# Designing a minibinder for a Pseudomonas CdiI immunity protein

The target is a CdiI immunity protein domain-containing protein from Pseudomonas, possibly just one domain of it. The binder is a 90-residue minibinder.

Target sequence: MKPKPNMMPLIGLLFVFNIENVCDEKREEVIVSKKINIDSELSELFDVLLKSEFLRYPPGAQDKYIEIINYYLKVGGSFDDLFEGMDTYFDQSIHDQRHFMEVLLSCLKCYQSENAPES

Starting binder sequence: LSRRQNLRRQLIKGLYNLMVHLPGGFDVPLSPDPSDSDEVDYVLDKLLENGSTEIEAETDDAIYRVTISIDEDDNLVFFEPEEIAELDAQ

Folding the sequences together gives this model.
């Protein structure tokens, strides 16, 4: 019996985009400047706002985030619980939540490979 | 109010971040619950009143005491968690 991973940590990971994170006009300007449904612009947004914080997490936690996202992508699960619990500064709605999470997953894996050159 | 909102934002983010740093914290909600406005506001009030406060965070494995303080630049500092109890039988 495999317990379903808790999706709520993903809310914390994406909190940087949350309207509750409202006191930083510079961050808001960056977020609204990107077309989040275009992969390269979405990746740039993650690079600017997410990368350094993610890399400061313990390696085990980094792996857990990747595991959670990968699980829901593989089993065909919905990310509704994540995005319904989240109000963001994005200028546009997310057209494809699963694709959004696929880009995110790709970025997180890339960050880990760039910062783990050896065993 | 603006100061309060800034510190509230940092507190919420810090509580989510605590979840990822504590052993076993990823699998259980922390206390205070960062999604519960009343719990967040209670801690925030203590921070604003005293400059620092302690919270107890429960994970699958243990209960941790975490001190949170406001530094001279109005940034919240989450001090290293101290294990204060081990939990039996998960």
């Amino acid at each position: 019996m495999k317990p379903k991973p808790n999706m709520m940590p993903l809310i914390g990971l994406l909190f940087v985009f949350n309207i509750e994170n409202v006191c930083d006009e510079k961050r808001e300007e960056v977020i609204v400047s990107k077309k989040i449904n275009i992969d390269s612009e979405l990746s740039e947004l993650f690079d600017v706002l997410l990368k350094s914080e993610f890399l400061r997490y313990p390696p085990g936690a980094q792996d857990k985030y990747i595991e959670i996202i990968n699980y829901y992508l593989k089993v065909g699960g919905s990310f509704d619980d994540l995005f319904e619990g989240m109000d963001t500064y994005f200028d546009q709605s997310i057209h494809d939540q699963r694709h959004f999470m696929e880009v995110l997953l790709s970025c997180l894996k890339c960050y880990q490979s760039e910062n783990a050159p050896e065993s | 109010l603006s100061r309060r909102q800034n510190l509230r934002r940092q507190l919420i983010k810090g509580l989510y971040n605590l979840m990822v740093h504590l052993p076993g914290g990823f699998d259980v909600p922390l206390s205070p619950d960062p999604s519960d406005s009343d719990e967040v506001d209670y801690v925030l009030d203590k921070l604003l009143e005293n400059g620092s406060t302690e919270i107890e965070a429960e994970t699958d494995d243990a209960i941790y005491r975490v001190t949170i303080s406001i530094d001279e630049d109005d940034n919240l500092v989450f001090f290293e968690p101290e294990e204060i109890a081990e939990l039996d039988a998960q």

The site on the target combines helical residues, including Pro9, Ile11, Gly12, Phe15, Glu53, Lys64 and Tyr65, with loop residues such as Glu20, Asn21, Val22 and Tyr57. The binder meets it mainly through its first helix and the following loop.

All structures and effects described here come from computation, with none measured by experiment. Each variant mutates the binder and is compared with the working design, the best one so far.

## Variant 1

Problem: What does Tyr16Arg do in the first helix?

Solution: The variant is inferior by the score and cannot be placed confidently on the target. Tyr16 packs against the target's Ile11 and Gly12. Glycine leaves room for a flat ring, and a flexible, charged arginine probably suits this nonpolar patch poorly.

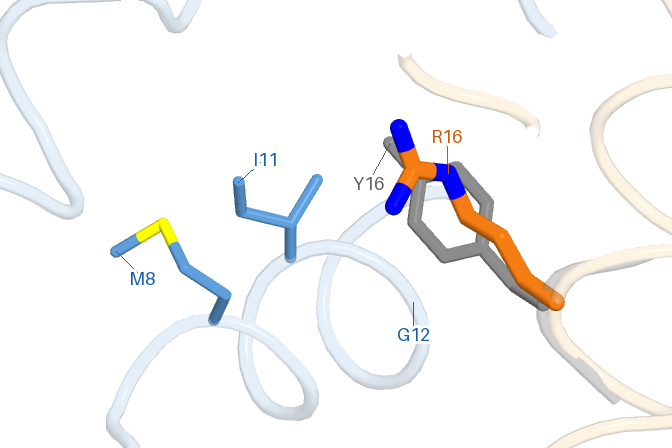
Tyr16Arg is shown near target Met8, Ile11 and Gly12, with the old side chain gray, the new one orange and the target's residues blue. These views use one predicted model apiece and draw its polar contacts as dashes; the text counts only contacts that most of the models share.

## Variant 2

Problem: How does the binder fare with Arg9Pro, Tyr16Asp and Asn17Thr?

Solution: Predicted binding is weaker, with no reliable pose. In the working design, Arg9 only grazes the target's Phe15 and the stretch from Glu20 to Cys23, while Asn17 brushes target Tyr57. Proline may disrupt the helix, and aspartate removes the Tyr16 ring, but their effects cannot be separated.

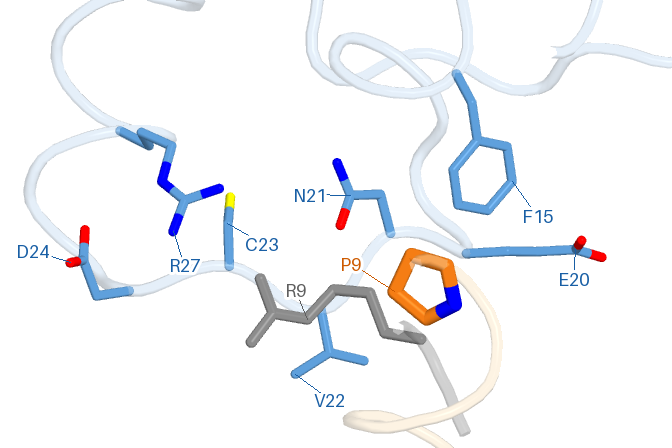
Arg9Pro is shown with target Phe15, Glu20 through Asp24, and Arg27.

## Variant 3

Problem: What follows from Arg9Glu, Tyr16His, Val20Ile and Asp27Asn?

Solution: These mutations are predicted to diminish binding, and the pose is uncertain. Besides replacing Tyr16, they alter Val20, which packs on target Tyr57 and Tyr65, and neutralize Asp27, which forms a salt bridge with target Lys64. Glu9 might also repel nearby acidic target residues. No single cause is isolated.

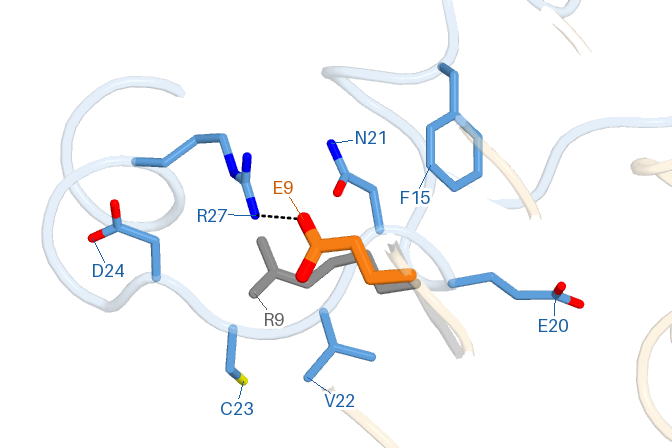
Arg9Glu appears beside target Phe15, Glu20 through Asp24, and Arg27.

## Variant 4

Problem: What is the effect of Val20Trp alone?

Solution: The binder is predicted to bind more weakly and has no dependable placement. The compact Val20 rests against the target's Tyr57 and Tyr65. Tryptophan is also hydrophobic, but is probably too bulky for that space.

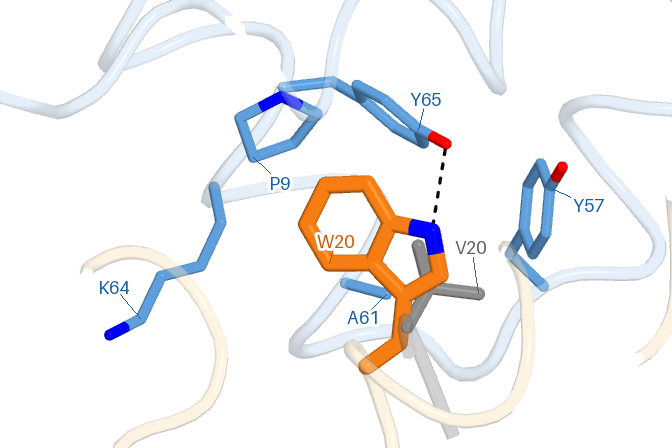
Val20Trp is drawn among target Pro9, Tyr57, Ala61, Lys64 and Tyr65.

## Variant 5

Problem: How do Lys13Asn, Val20Leu and Phe26Leu act together?

Solution: The combination is inferior by the score, and its pose is unresolved. Lys13 packs on target Phe15 and pairs with target Glu53, a salt bridge that neutral asparagine cannot make. In the binder's loop, Phe26 contacts the target's Pro9, Ala61, Lys64, Tyr65 and Ile68. With Val20 changed too, three contact points are altered at once, so none can be singled out.

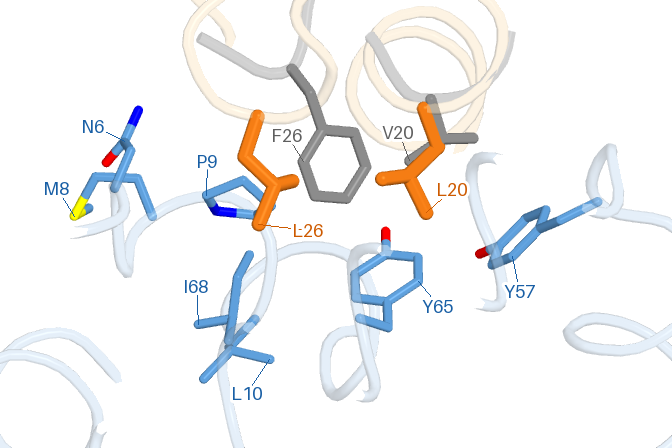
Phe26Leu and Val20Leu are laid onto the earlier design's pose, with target Asn6, Met8, Pro9, Leu10, Tyr57, Tyr65 and Ile68.

## Variant 6

Problem: What does Asn17Ser change?

Solution: Predicted binding is essentially unchanged, and the working design stays. Asn17 hardly reaches target Tyr57, and serine makes no steady contact, so little seems to be lost. The binder's Arg9 gains a hydrogen bond to the backbone of target Val22, without a clear net benefit.

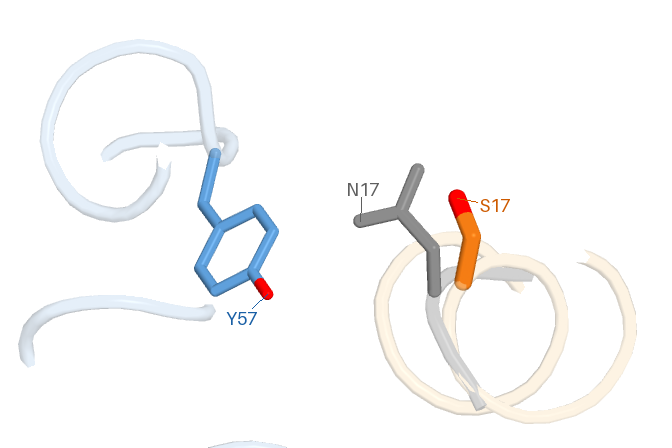
Asn17Ser is shown next to target Tyr57.

## Variant 7

Problem: What happens with Arg9Met, Lys13Gln, Tyr16Val and Asp27Tyr?

Solution: The variant is predicted to bind more weakly, with no trustworthy pose. It removes the charges that pair with the target's Glu53 and Lys64, along with the ring covering target Ile11 and Gly12. Any of these losses could contribute, as could methionine at position 9.

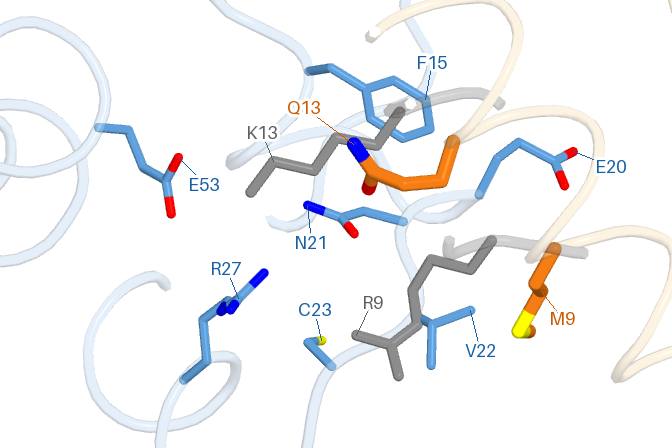
Arg9Met and Lys13Gln are shown with target Phe15, Glu20 through Cys23, Arg27 and Glu53.

## Variant 8

Problem: What is the effect of Arg9Ser alone?

Solution: This mutation is predicted to boost binding greatly, and the variant becomes the working design. Arginine only skims the target's loop. Serine packs against target Asn21 and Val22 and hydrogen-bonds to both Asn21 and the Val22 backbone. A short polar side chain probably lets the helix settle close to this loop.

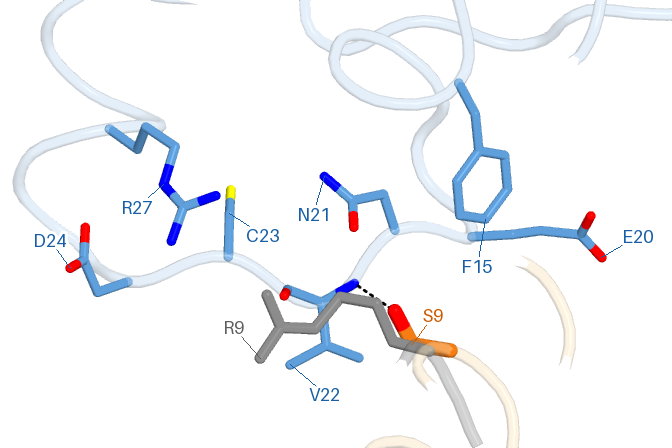
Arg9Ser is drawn with target Phe15, Glu20 through Asp24, and Arg27.

## Variant 9

Problem: How does the binder respond to Ser9Phe, Lys13Met, Met19Val and Pro29Val?

Solution: Predicted binding is much weaker, and no confident placement emerges. Phenylalanine lacks the hydroxyl of Ser9, and methionine cannot replace the hydrogen bond Lys13 now makes to target Asn21. Met19, which packs on target Pro9, is shortened, while Pro29 has only marginal contact to lose. Crowding at the target's loop is plausible but not isolated.

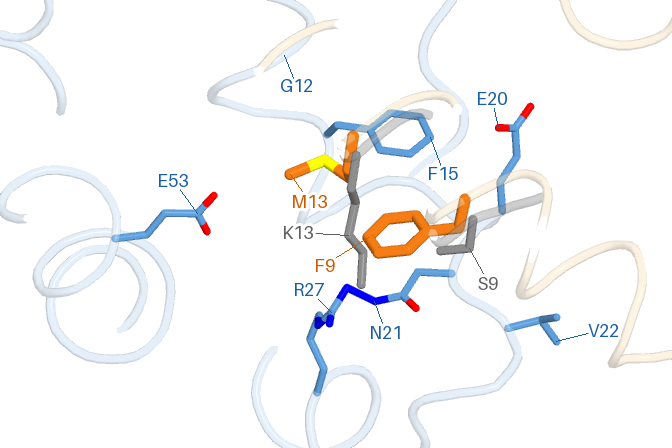
Ser9Phe and Lys13Met appear with target Gly12, Phe15, Glu20, Asn21, Val22, Arg27 and Glu53.

## Variant 10

Problem: What comes of Lys13Glu, Val20Ile and Asp27Glu?

Solution: The variant is inferior by the score. Ile20 keeps the contacts with target Tyr57 and Tyr65 and adds Pro58, while Glu27 preserves the salt bridge to target Lys64. Glu13 still packs on target Phe15, but loses the bond to Asn21 and brings a negative charge near Glu53. That repulsion is the likeliest cause, though it is not tested alone.

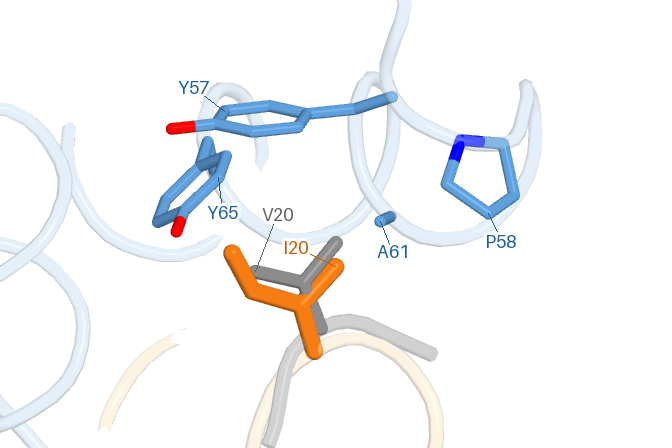
Val20Ile is shown among target Tyr57, Pro58, Ala61 and Tyr65.

## Variant 11

Problem: What do Val28Lys, Pro29Ala and Leu30Glu do where the loop enters the first strand?

Solution: They are predicted to diminish binding. The original residues lightly touch the target's Met8, and the first two its Asn6, while the replacements make no steady contact. Elsewhere, Ser9 loses its bond to target Asn21, Val20 leaves target Tyr57, and Phe26 leaves target Tyr65. This segment may help position the residues that form the interface.

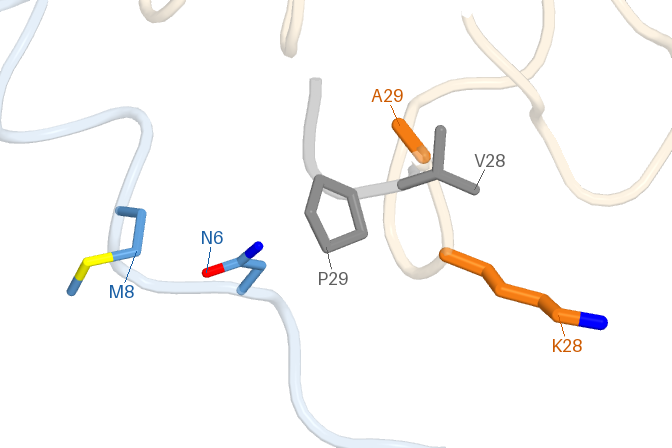
Val28Lys and Pro29Ala are drawn near target Asn6 and Met8.

## Variant 12

Problem: What does Asn6Asp do early in the first helix?

Solution: The score is about level, so the mutation is not kept. Both side chains merely brush target Val22, suggesting a peripheral position. New packing of binder Tyr16 on target Phe15 and binder Pro34 on target Met8 brings no clear gain.

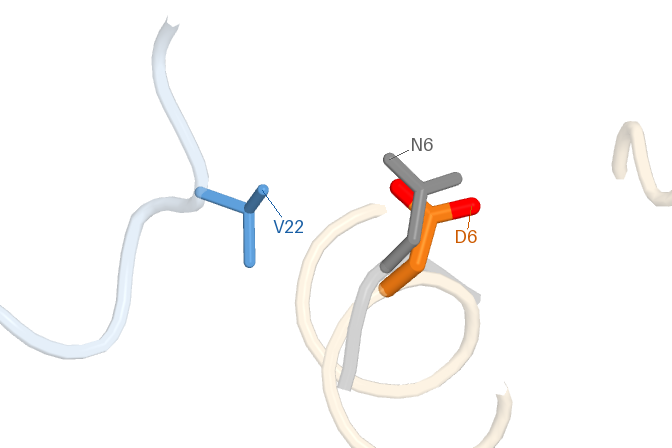
Asn6Asp is shown beside target Val22.

## Variant 13

Problem: How do Phe26Leu, Pro29Glu and Tyr42Glu perform together?

Solution: The variant is superior by the score, and all three mutations enter the working design. Leu26 keeps the packing on target Pro9, Ala61, Lys64 and Tyr65 but drops Ile68. Neither Glu29 nor Glu42, in the second helix, contacts the target steadily, and Ser9 loses its bond to target Asn21. The contacts do not explain the gain, but they show that leucine can serve at position 26 despite its presence in variant 5.

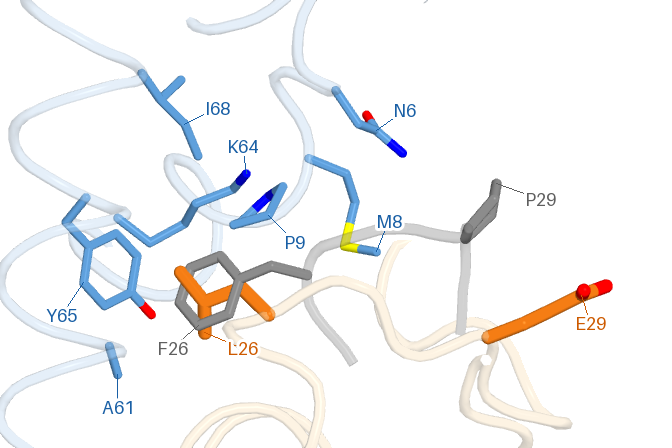
Phe26Leu and Pro29Glu appear with target Asn6, Met8, Pro9, Ala61, Lys64, Tyr65 and Ile68.

## Variant 14

Problem: What results from Leu1Met, Ser9Arg, His21Asn and Leu26Thr?

Solution: The binder is predicted to bind far more weakly. Met1 still packs on target Val22, but Arg9 gives up serine's bonds to the backbone of target Glu20 and Val22, packing on Phe15 and Asn21 instead. Binder Asn21 barely reaches target Pro58, where histidine packs, and Thr26 retains only a glancing contact with target Lys64.

The pose shifts, and new links from Lys13 to target Glu53 and Asn17 to target Tyr57 do not compensate. Variant 8 suggests that restoring arginine accounts for part of the loss.

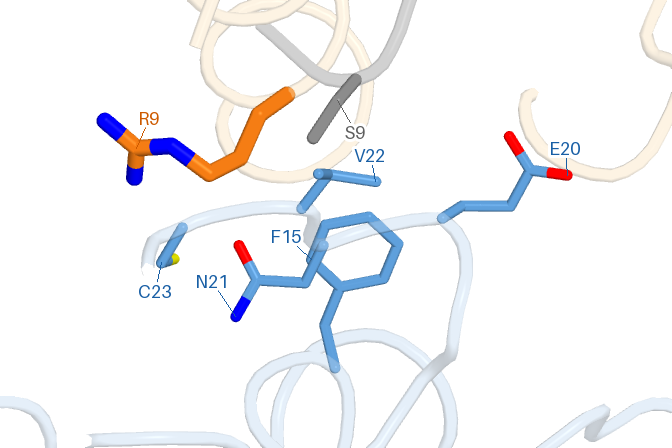
Ser9Arg is shown with target Phe15 and Glu20 through Cys23.

## Variant 15

Problem: What is the effect of Ile12Leu, Asn17Val, His21Met and Asp27Asn?

Solution: Predicted binding is stronger, and the working design adopts all four. Leu12 keeps target Phe15 and adds Glu20, Val17 establishes packing on target Tyr57, and Met21 maintains contact with target Pro58. Asn27 trades the salt bridge with target Lys64 for a hydrogen bond to the backbone of target Asn6.

The pose shifts: Lys13 swaps target Asn21 for Glu53, Val20 leaves target Tyr57 for Pro9 and Ala61, and Tyr16 leaves target Gly12. Broader nonpolar packing may explain the gain, but the credit belongs to the set.

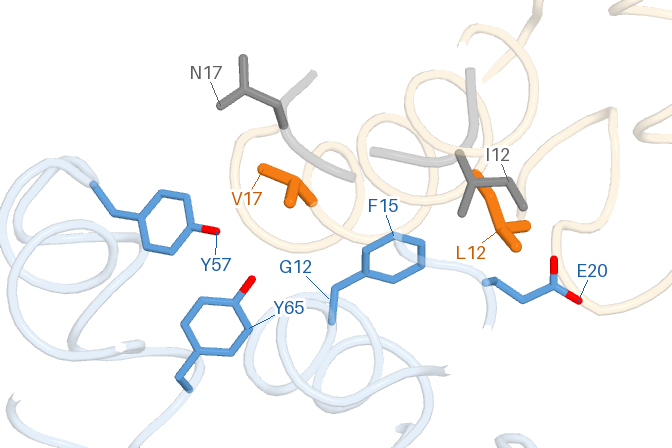
Ile12Leu and Asn17Val are drawn with target Gly12, Phe15, Glu20, Tyr57 and Tyr65.

## Variant 16

Problem: How does the binder fare with Gln5Thr, Asn6Ala, Leu22Lys and Leu26Met?

Solution: The variant is markedly inferior by the score. Positions 5 and 6 still only graze target Val22. Lys22 loses the backbone hydrogen bond that Leu22 makes to target Lys64, and Met26 loses leucine's packing on target Pro5, Lys64, Glu67 and Ile68. Binder Gly24 also releases Lys64, although Gly25 picks it up and Asn27 bonds to the backbone of target Lys4. The loop seems to rearrange, perhaps partly because the new lysine repels Lys64.

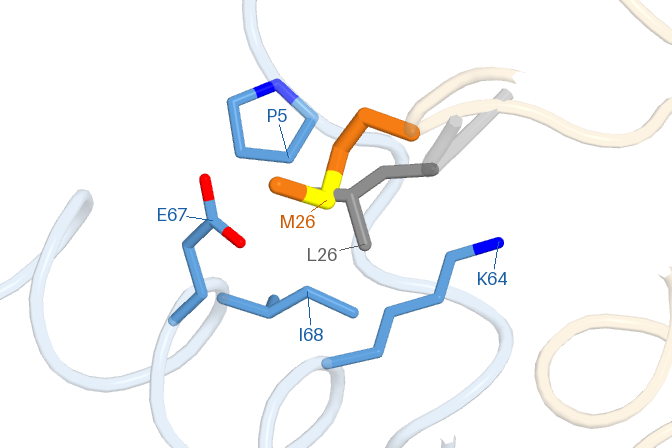
Leu26Met is shown with target Pro5, Lys64, Glu67 and Ile68.

## The final design

Variant 15 is the best overall, with a confidently predicted interface and a score far superior to the start. It carries Arg9Ser, Ile12Leu, Asn17Val, His21Met, Phe26Leu, Asp27Asn, Pro29Glu and Tyr42Glu.

Final binder sequence: LSRRQNLRSQLLKGLYVLMVMLPGGLNVELSPDPSDSDEVDEVLDKLLENGSTEIEAETDDAIYRVTISIDEDDNLVFFEPEEIAELDAQ

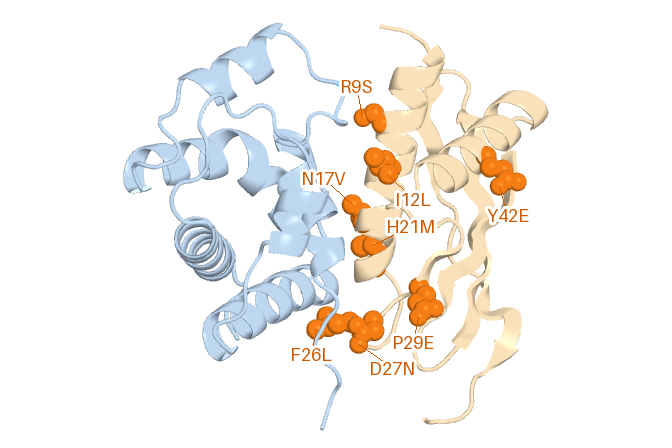
The whole final complex shows the target in pale blue and the binder in pale orange, with side chains that differ from the start as orange spheres.

## What this target wants

The predictions most clearly favor a small hydrogen-bonding residue at binder position 9, where serine meets the backbone of target Glu20 and Val22. Nearby, they favor positive charge, with binder Arg8 pairing with target Glu20 and Lys13 with target Glu53.

The rest of the modelled helix interface is largely nonpolar. Binder Leu12 covers target Phe15, Tyr16 covers Met8 and Ile11, Val17 meets Tyr57, Met19 meets Pro9, and Met21 meets Pro58. A compact Val20 fits among target Pro9, Ala61, Lys64 and Tyr65. In the binder's loop, the predictions favor Leu26 packing near target Lys64 and Ile68, with the backbone of Leu22 and Gly24 bonded to Lys64. The salt bridge from position 27 appears dispensable.

The single mutations argue against arginine at binder positions 9 and 16 and tryptophan at 20. Less directly, the combined variants caution against other replacements of Tyr16, negative charge at 13, lysine at 22, threonine or methionine at 26, and charged substitutions at 28 and 30.